Client: I have a 79-residue minibinder against a DUF4327 domain-containing protein from Nostocales.

Target: MSSKQQVIHPMVKLQRNVHSLVESKIIKPTDSIWKIALLFGNDWQHWKKDLLDYGFSMQDPVSELLSVEAWDEE

Starting design: SLLVNDPNMSPEETLAAILRGVMRDPDAFLRNARQFVPISRREWRRWKRALLRAKSPGEALRVAQEIMAVAEERMRAAQ

Here is the predicted structure of the unmutated complex.
């Protein structure tokens, strides 16, 4: 019996949502990361902390977030 | 509330889901904005009312974009 396991790294979830915002042209790749905070509601405080821990600045462009191909464990 | 996590959703469907979340809880959206820029009590009430009255994700988007533009201008001015 095999179990279906969908293990999606939390930062990959963030990237997918932000990618959708960029493809919808609501956010530009050159926009600063803090601009996405307004859309993510109660989850943003956790994402902000994670982004800072990974070395991002809130002023970094969204494209830098989207360029990460693999997220290491902390 | 978690981010949208369905890889089968189109970007348009994903955006709409995010905006419905904003419409459902405008206070969370405004709390996030307040972390970066001051928002007056009058502005908070006006924007919350506009988000609650939005009849579609498209209407909510226009309100959210206004708020994002104000926040961006105030963030830049505070630097």
């Amino acid at each position: 019996m095999s179990s279906k396991q969908q293990v999606i790294h939390p930062m990959v979830k963030l990237q997918r949502n932000v990618h959708s915002l960029v493809e919808s042209k609501i956010i530009k790749p050159t926009d600063s990361i803090w601009k996405i905070a307004l859309l993510f509601g109660n989850d943003w405080q956790h994402w902000k902390k994670d982004l800072l821990d990974y070395g991002f600045s809130m002023q970094d462009p969204v494209s830098e977030l989207l360029s990460v191909e693999a997220w290491d464990e902390e | 509330s978690l981010l949208v996590n369905d890889p089968n959703m189109s970007p348009e469907e994903t955006l709409a889901a995010i905006l419905r979340g904003v419409m459902r809880d405008p206070d969370a959206f405004l709390r996030n904005a307040r972390q970066f820029v001051p928002i007056s009590r009058r502005e908070w009430r006006r924007w919350k009312r506009a988000l609650l009255r939005a009849k579609s994700p498209g209407e909510a988007l226009r309100v959210a974009q206004e708020i994002m533009a104000v926040a961006e201008e105030r963030m830049r001015a505070a630097q």

How does it sit?

Consultant: The binder's opening loop and helix 1 lie along target residues including Asn17, Ser20, Leu21 and Phe40. Helix 2 covers the target's Ala37 to Gly41 stretch, and helix 4 reaches from target Ile26 to Trp34. Nothing here is measured in a lab: both the structures and the effects are computed predictions. Each variant is compared with the reference, the best design so far, beginning with this one.

Client: Which way does changing binder Asn32 to Leu shift affinity?

Consultant: Downward; predicted affinity drops. In helix 2, Asn32 hydrogen-bonds to the backbone of target Ala37 and Gly41 and rests against Trp44. Leucine's side chain cannot make those bonds, which probably explains the loss, though the variant's placement is too uncertain to describe.

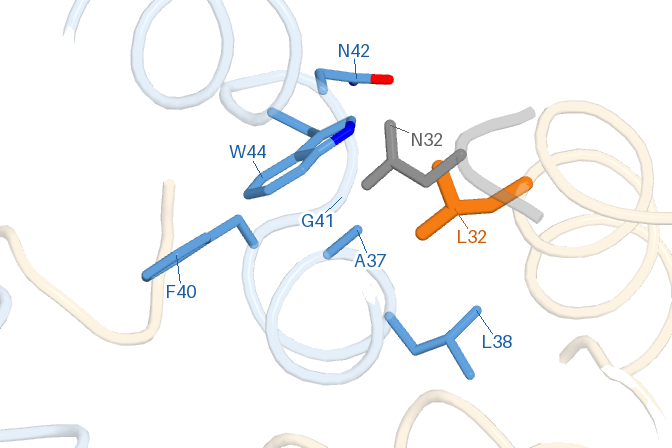
Binder Asn32 to Leu near target Ala37, Gly41 and Trp44, with the old side chain gray, the new one orange and target residues blue. The close-ups each come from a single predicted structure, whose polar contacts are dashed; the description keeps to bonds found in a majority of the models.

Client: Does binder Leu3 to Phe weaken the interaction?

Consultant: No, the modelled interaction is essentially unaffected. This loop leucine touches target Asn17 and Phe40, and the ring also reaches Lys13, Leu14 and Trp47. Covering more surface brings no evident benefit, so Leu3 stays.

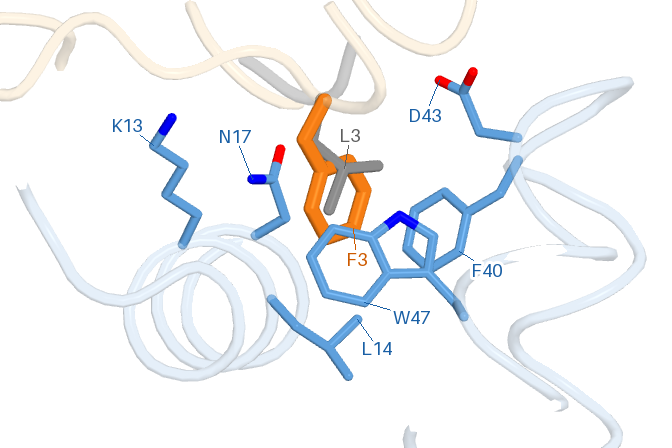
Binder Leu3 to Phe near target Lys13, Leu14, Asn17, Phe40 and Trp47.

Client: Is binding lost with binder Glu72 to Asp?

Consultant: No, it's predicted to be preserved. The shorter acid in helix 4 gives up contact with target Trp34 but keeps the salt bridge to Lys35, suggesting that charge matters more than reach. The reference stands.

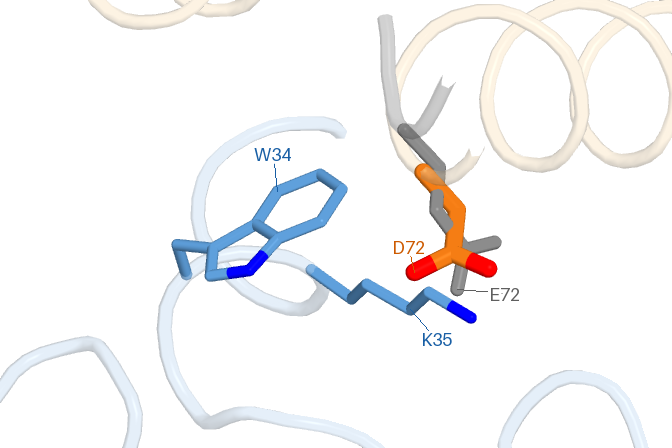
Binder Glu72 to Asp beside target Trp34 and Lys35.

Client: Binder Ser1 to Gln: good idea or bad for binding?

Consultant: Neither, really. Predicted binding holds steady. Serine at the chain's tip only grazes target Asp43, and glutamine merely brushes Phe40 through Asp43. Neither settles against the surface, and Ser1 stays.

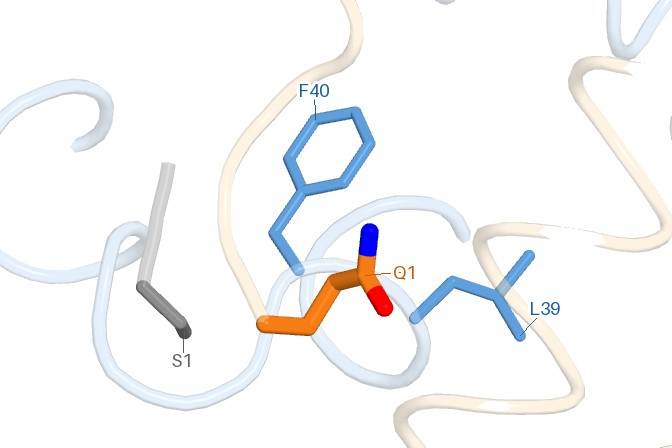
Binder Ser1 to Gln near target Leu39 and Phe40, with the old binder laid onto the new pose.

Client: Where does binder Leu15 to Ala move affinity?

Consultant: Upward, by a large predicted margin. Leu15 in helix 1 presses on target Ile26, whereas alanine just skims Ser20, Leu21, Ser24 and Ile26. Binder Leu19 now meets target Ile26, and binder Ala33 meets target Leu38. I infer that leucine crowds this spot and a small side chain lets the helices seat better. This becomes the reference.

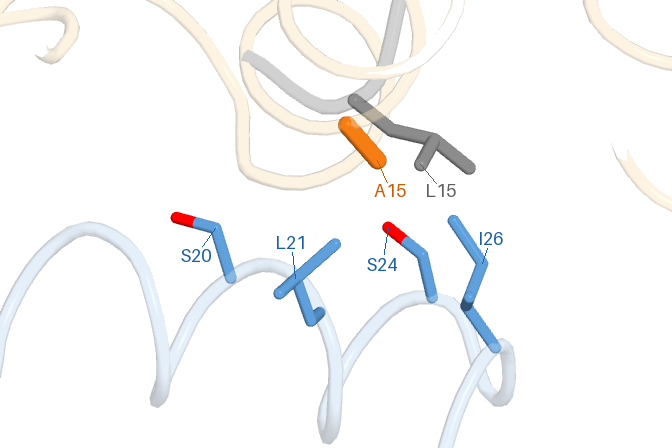
Binder Leu15 to Ala among target Ser20, Leu21, Ser24 and Ile26.

Client: Does binder Met75 to Gln loosen the interaction?

Consultant: No, its computed strength is about the same. Both side chains lie against target Trp34 from helix 4. Glutamine adds a hydrogen bond to target Gln59, which may only repay the bonds to water it replaces. Met75 stays.

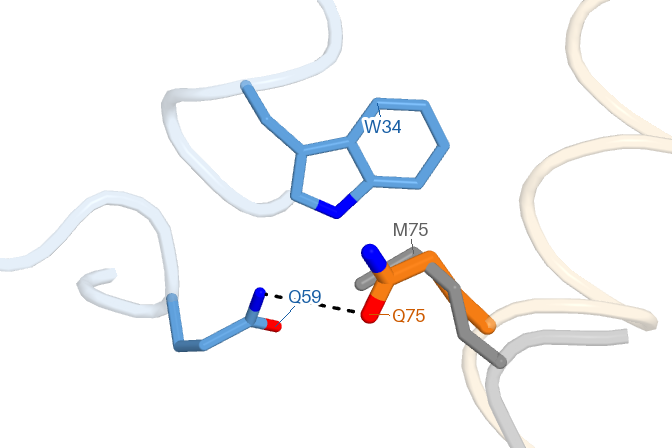
Binder Met75 to Gln beside target Trp34 and Gln59.

Client: Is binding lost with binder Thr14 to Tyr plus Phe29 to Tyr?

Consultant: Yes, predicted binding declines sharply. Position 14 in helix 1 still touches target Asn17 and Ser20, and position 29 in helix 2 still touches target Leu38 and Leu39, so the contacts don't explain it. Bulk at 14 or a hydroxyl against the leucines could be costly, but the two can't be separated. Neither is kept.

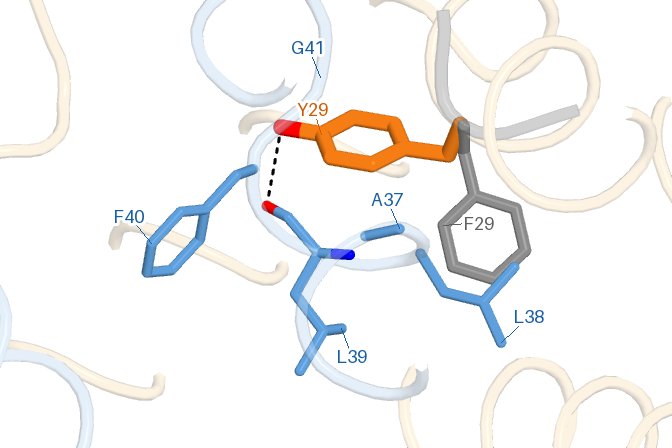
Binder Phe29 to Tyr near target Leu38 and Leu39.

Client: Binder Ala15 to Gln with Ala28 to Tyr: good idea or bad?

Consultant: Bad, by the prediction; binding drops a long way. Gln15 reaches target Ile26 and hydrogen-bonds to the backbone of Ser24, while binder Pro11 loses its hold on target Ser20 and Ser24. In helix 2, Tyr28 keeps alanine's contact with target Gly41 and adds Asn42. Renewed crowding at 15 would fit the leucine result, though the tyrosine may contribute. Both alanines stay.

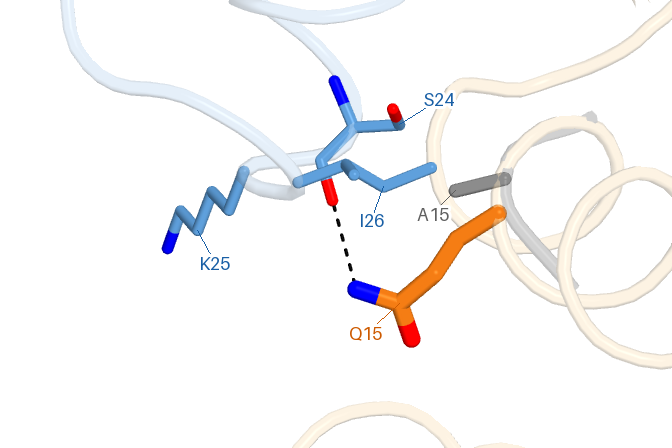
Binder Ala15 to Gln near target Ser24, Lys25 and Ile26, with the old binder laid onto the new pose.

Client: In which direction does binder Glu72 to Lys take affinity?

Consultant: Downward; affinity is expected to fall. Contact with target Trp34 survives, but the salt bridge to Lys35 goes, leaving a positive charge near another. Since aspartate is tolerated, the negative charge seems to be what counts. Glu72 stays.

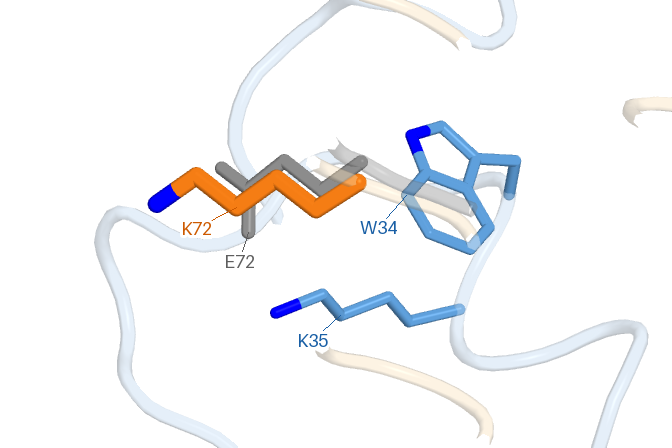
Binder Glu72 to Lys beside target Trp34 and Lys35.

Client: Does binder Gln35 to Ala weaken the interaction?

Consultant: No, it's essentially unaffected in the prediction. This helix 2 glutamine only brushes target Trp44, Gln45 and Lys48, and alanine makes no lasting contact. There is apparently little to lose, and the reference is unchanged.

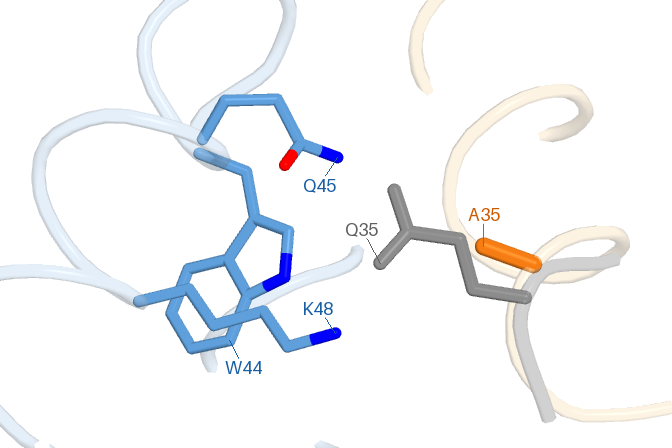
Binder Gln35 to Ala near target Trp44, Gln45 and Lys48.

Client: Do I lose binding with binder Ser1 to Asn and Ile18 to Met?

Consultant: Yes, modelled binding declines. Position 1 loses the backbone hydrogen bond it makes to target Asp43 in this reference. Ile18 in helix 1 nestles among target Asn17, Leu21, Leu39 and Phe40, while methionine retains only Leu21 and Phe40. Either loss could matter, and neither change is kept.

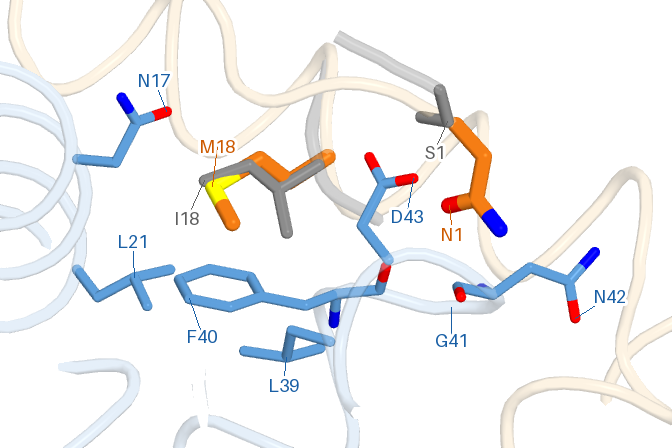
Binder Ile18 to Met and Ser1 to Asn with target Asn17, Leu21, Leu39, Phe40 and Asp43.

Client: What about binder Gln35 to Glu, good idea or bad?

Consultant: Good idea; predicted affinity rises. Where glutamine hardly engages, glutamate forms a salt bridge with target Lys48 and a hydrogen bond to Gln45. The two side chains are nearly the same size, so charge is the likely cause. Glu35 joins Ala15 in the reference.

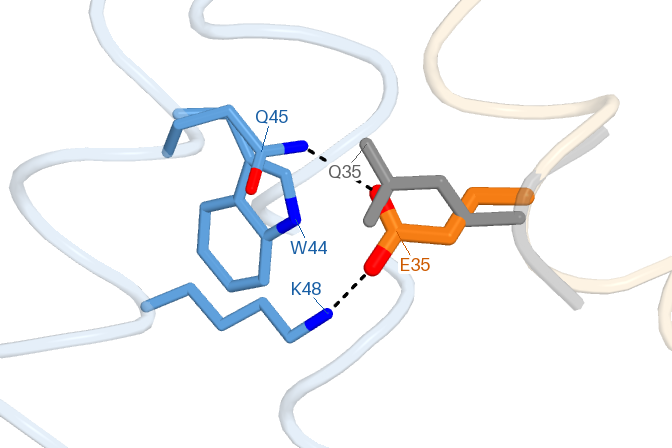
Binder Gln35 to Glu near target Trp44, Gln45 and Lys48.

Client: Which way does affinity go with binder Ile18 to Met alone?

Consultant: Downward, according to the prediction. Both residues touch target Leu21, Leu39 and Phe40, but binder Leu19 loses target Ile26 and binder Ala33 loses target Leu38. Branched isoleucine may seat this particular reference better than flexible methionine does. Ile18 stays.

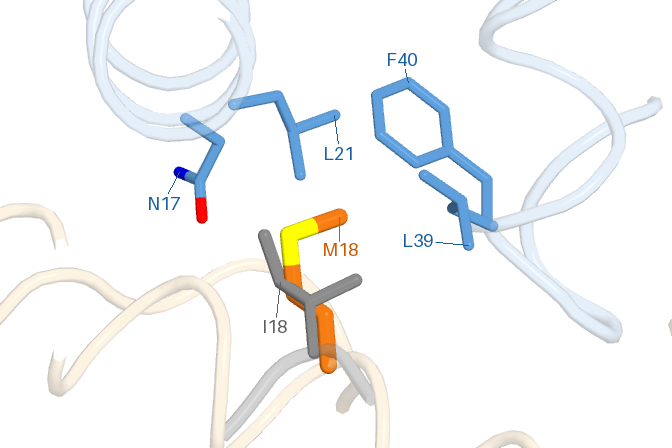
Binder Ile18 to Met among target Asn17, Leu21, Leu39 and Phe40.

Client: Does binder Phe29 to Met weaken the interaction?

Consultant: No, the modelled interaction tightens. The ring touches target Leu38 and Leu39; methionine keeps Leu38, while binder Met68 picks up target Leu39. A flexible, nonpolar side chain may share this greasy patch with its neighbors better than a rigid ring. Met29 enters the reference.

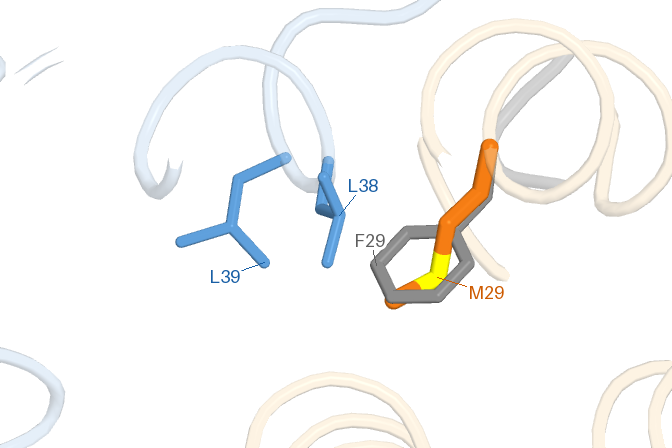
Binder Phe29 to Met beside target Leu38 and Leu39.

Client: Is binding lost with binder Ile67 to Val?

Consultant: No, it's expected to hold. Either residue in helix 4 only grazes target Leu38, so trimming a carbon seems to matter little. The reference keeps Ile67.

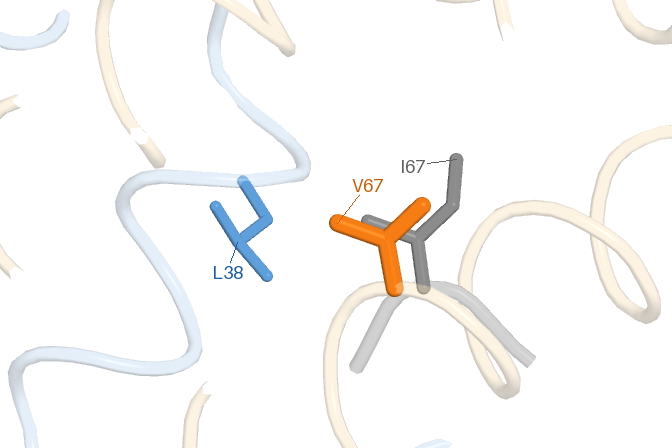
Binder Ile67 to Val near target Leu38.

Client: Binder Leu3 to Met: good or bad for binding?

Consultant: Neither; computed binding stays level. In this reference leucine touches target Lys13, Leu14, Asn17, Phe40 and Trp47. Methionine keeps the aromatic partners and gains a backbone hydrogen bond to target Asp43, perhaps an even trade. Leu3 stays.

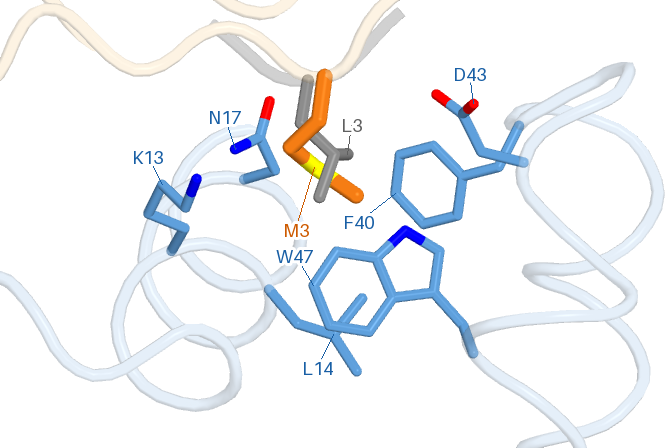
Binder Leu3 to Met near target Phe40, Asp43 and Trp47.

Client: How does affinity shift with binder Ile18 to Met plus Met75 to Gln?

Consultant: In neither direction; it's predicted to be about unchanged. Position 18 keeps target Asn17, Leu21, Leu39 and Phe40, and position 75 keeps target Trp34, though some packing elsewhere slips. The contacts don't explain why Met18 is tolerated here; binder Met29 or Gln75 might play a part. Neither change is carried forward.

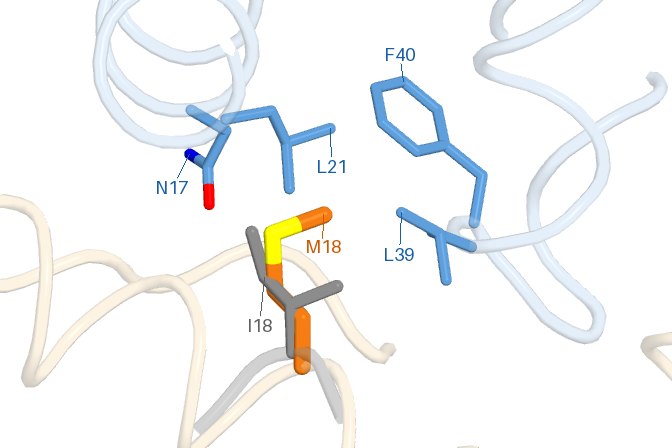
Binder Ile18 to Met beside target Asn17, Leu21, Leu39 and Phe40.

Client: Do binder Leu61 to Ala and Ile67 to Val together weaken the interaction?

Consultant: No, it's predicted to tighten. Ala61 touches target Ile26 as leucine does, and Val67 now rests properly on target Leu38. Binder Gln65 gains hydrogen bonds to the backbone of target Lys25 and Ile26, and binder Leu19 regains target Ile26. Less bulk may let helix 4 settle closer. Since Val67 alone is neutral on the same reference, Ala61 probably drives the gain, possibly with its help. Both enter the reference.

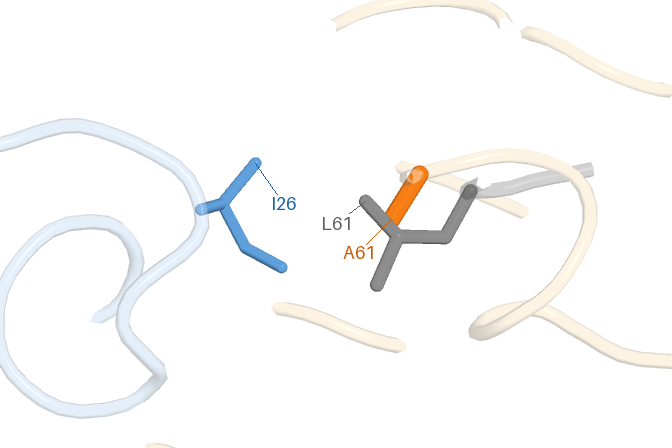
Binder Leu61 to Ala beside target Ile26.

Client: Is binding lost with binder Ile18 to Met and Gln65 to Arg?

Consultant: No, predicted binding is preserved. Met18 keeps isoleucine's partners. Arg65 trades the hydrogen bonds to the target backbone for packing on target Ile26, and binder Leu19 replaces binder Met68 against target Leu39. Those bonds seem dispensable here, although the paired changes could offset each other. The reference stands.

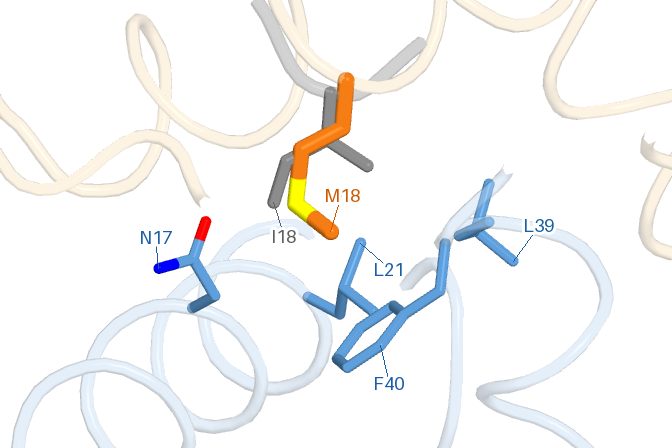
Binder Ile18 to Met with target Asn17, Leu21, Leu39 and Phe40.

Client: Which design comes out best overall?

Consultant: The one carrying binder Leu15 to Ala, Phe29 to Met, Gln35 to Glu, Leu61 to Ala and Ile67 to Val. It is predicted to bind far better than the start, and its interface is modelled with confidence.

Final design: SLLVNDPNMSPEETAAAILRGVMRDPDAMLRNAREFVPISRREWRRWKRALLRAKSPGEAARVAQEVMAVAEERMRAAQ

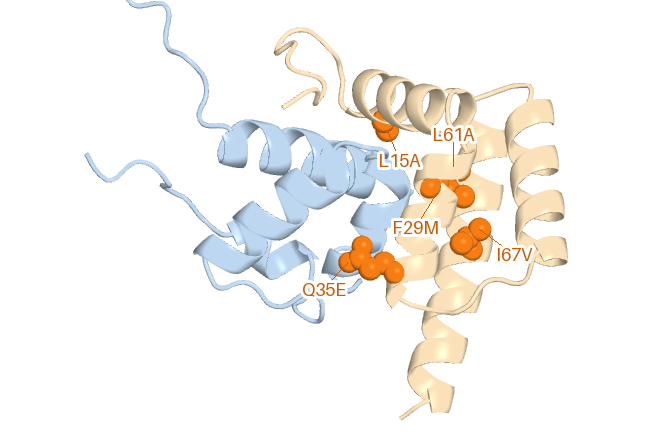
The whole final complex, with the target pale blue, the binder pale orange and side chains that differ from the start as orange spheres.

Client: So what does this target want from a binder?

Consultant: The predictions favor a nonpolar center that isn't overfilled. Binder Ile18, Met29 and Met68 cover the target patch of Leu21, Leu38, Leu39 and Phe40, while binder Phe36, Ala71 and Met75 surround target Trp34. Near target Ile26, small side chains fare best, with alanine at binder positions 15 and 61.

Around that center, they favor matched polar groups: binder Asn32 for the target backbone at Ala37 and Gly41, an acid at binder 35 for target Lys48, and another at binder 72 for target Lys35. Binder positions 3 and 75 tolerate the alternatives tried.

They argue against leucine at binder 32, a positive charge at 72 and bulk at 15, as well as paired tyrosines at 14 and 29. Isoleucine is the safer choice at binder 18, since no variant with methionine there is predicted to improve on its reference.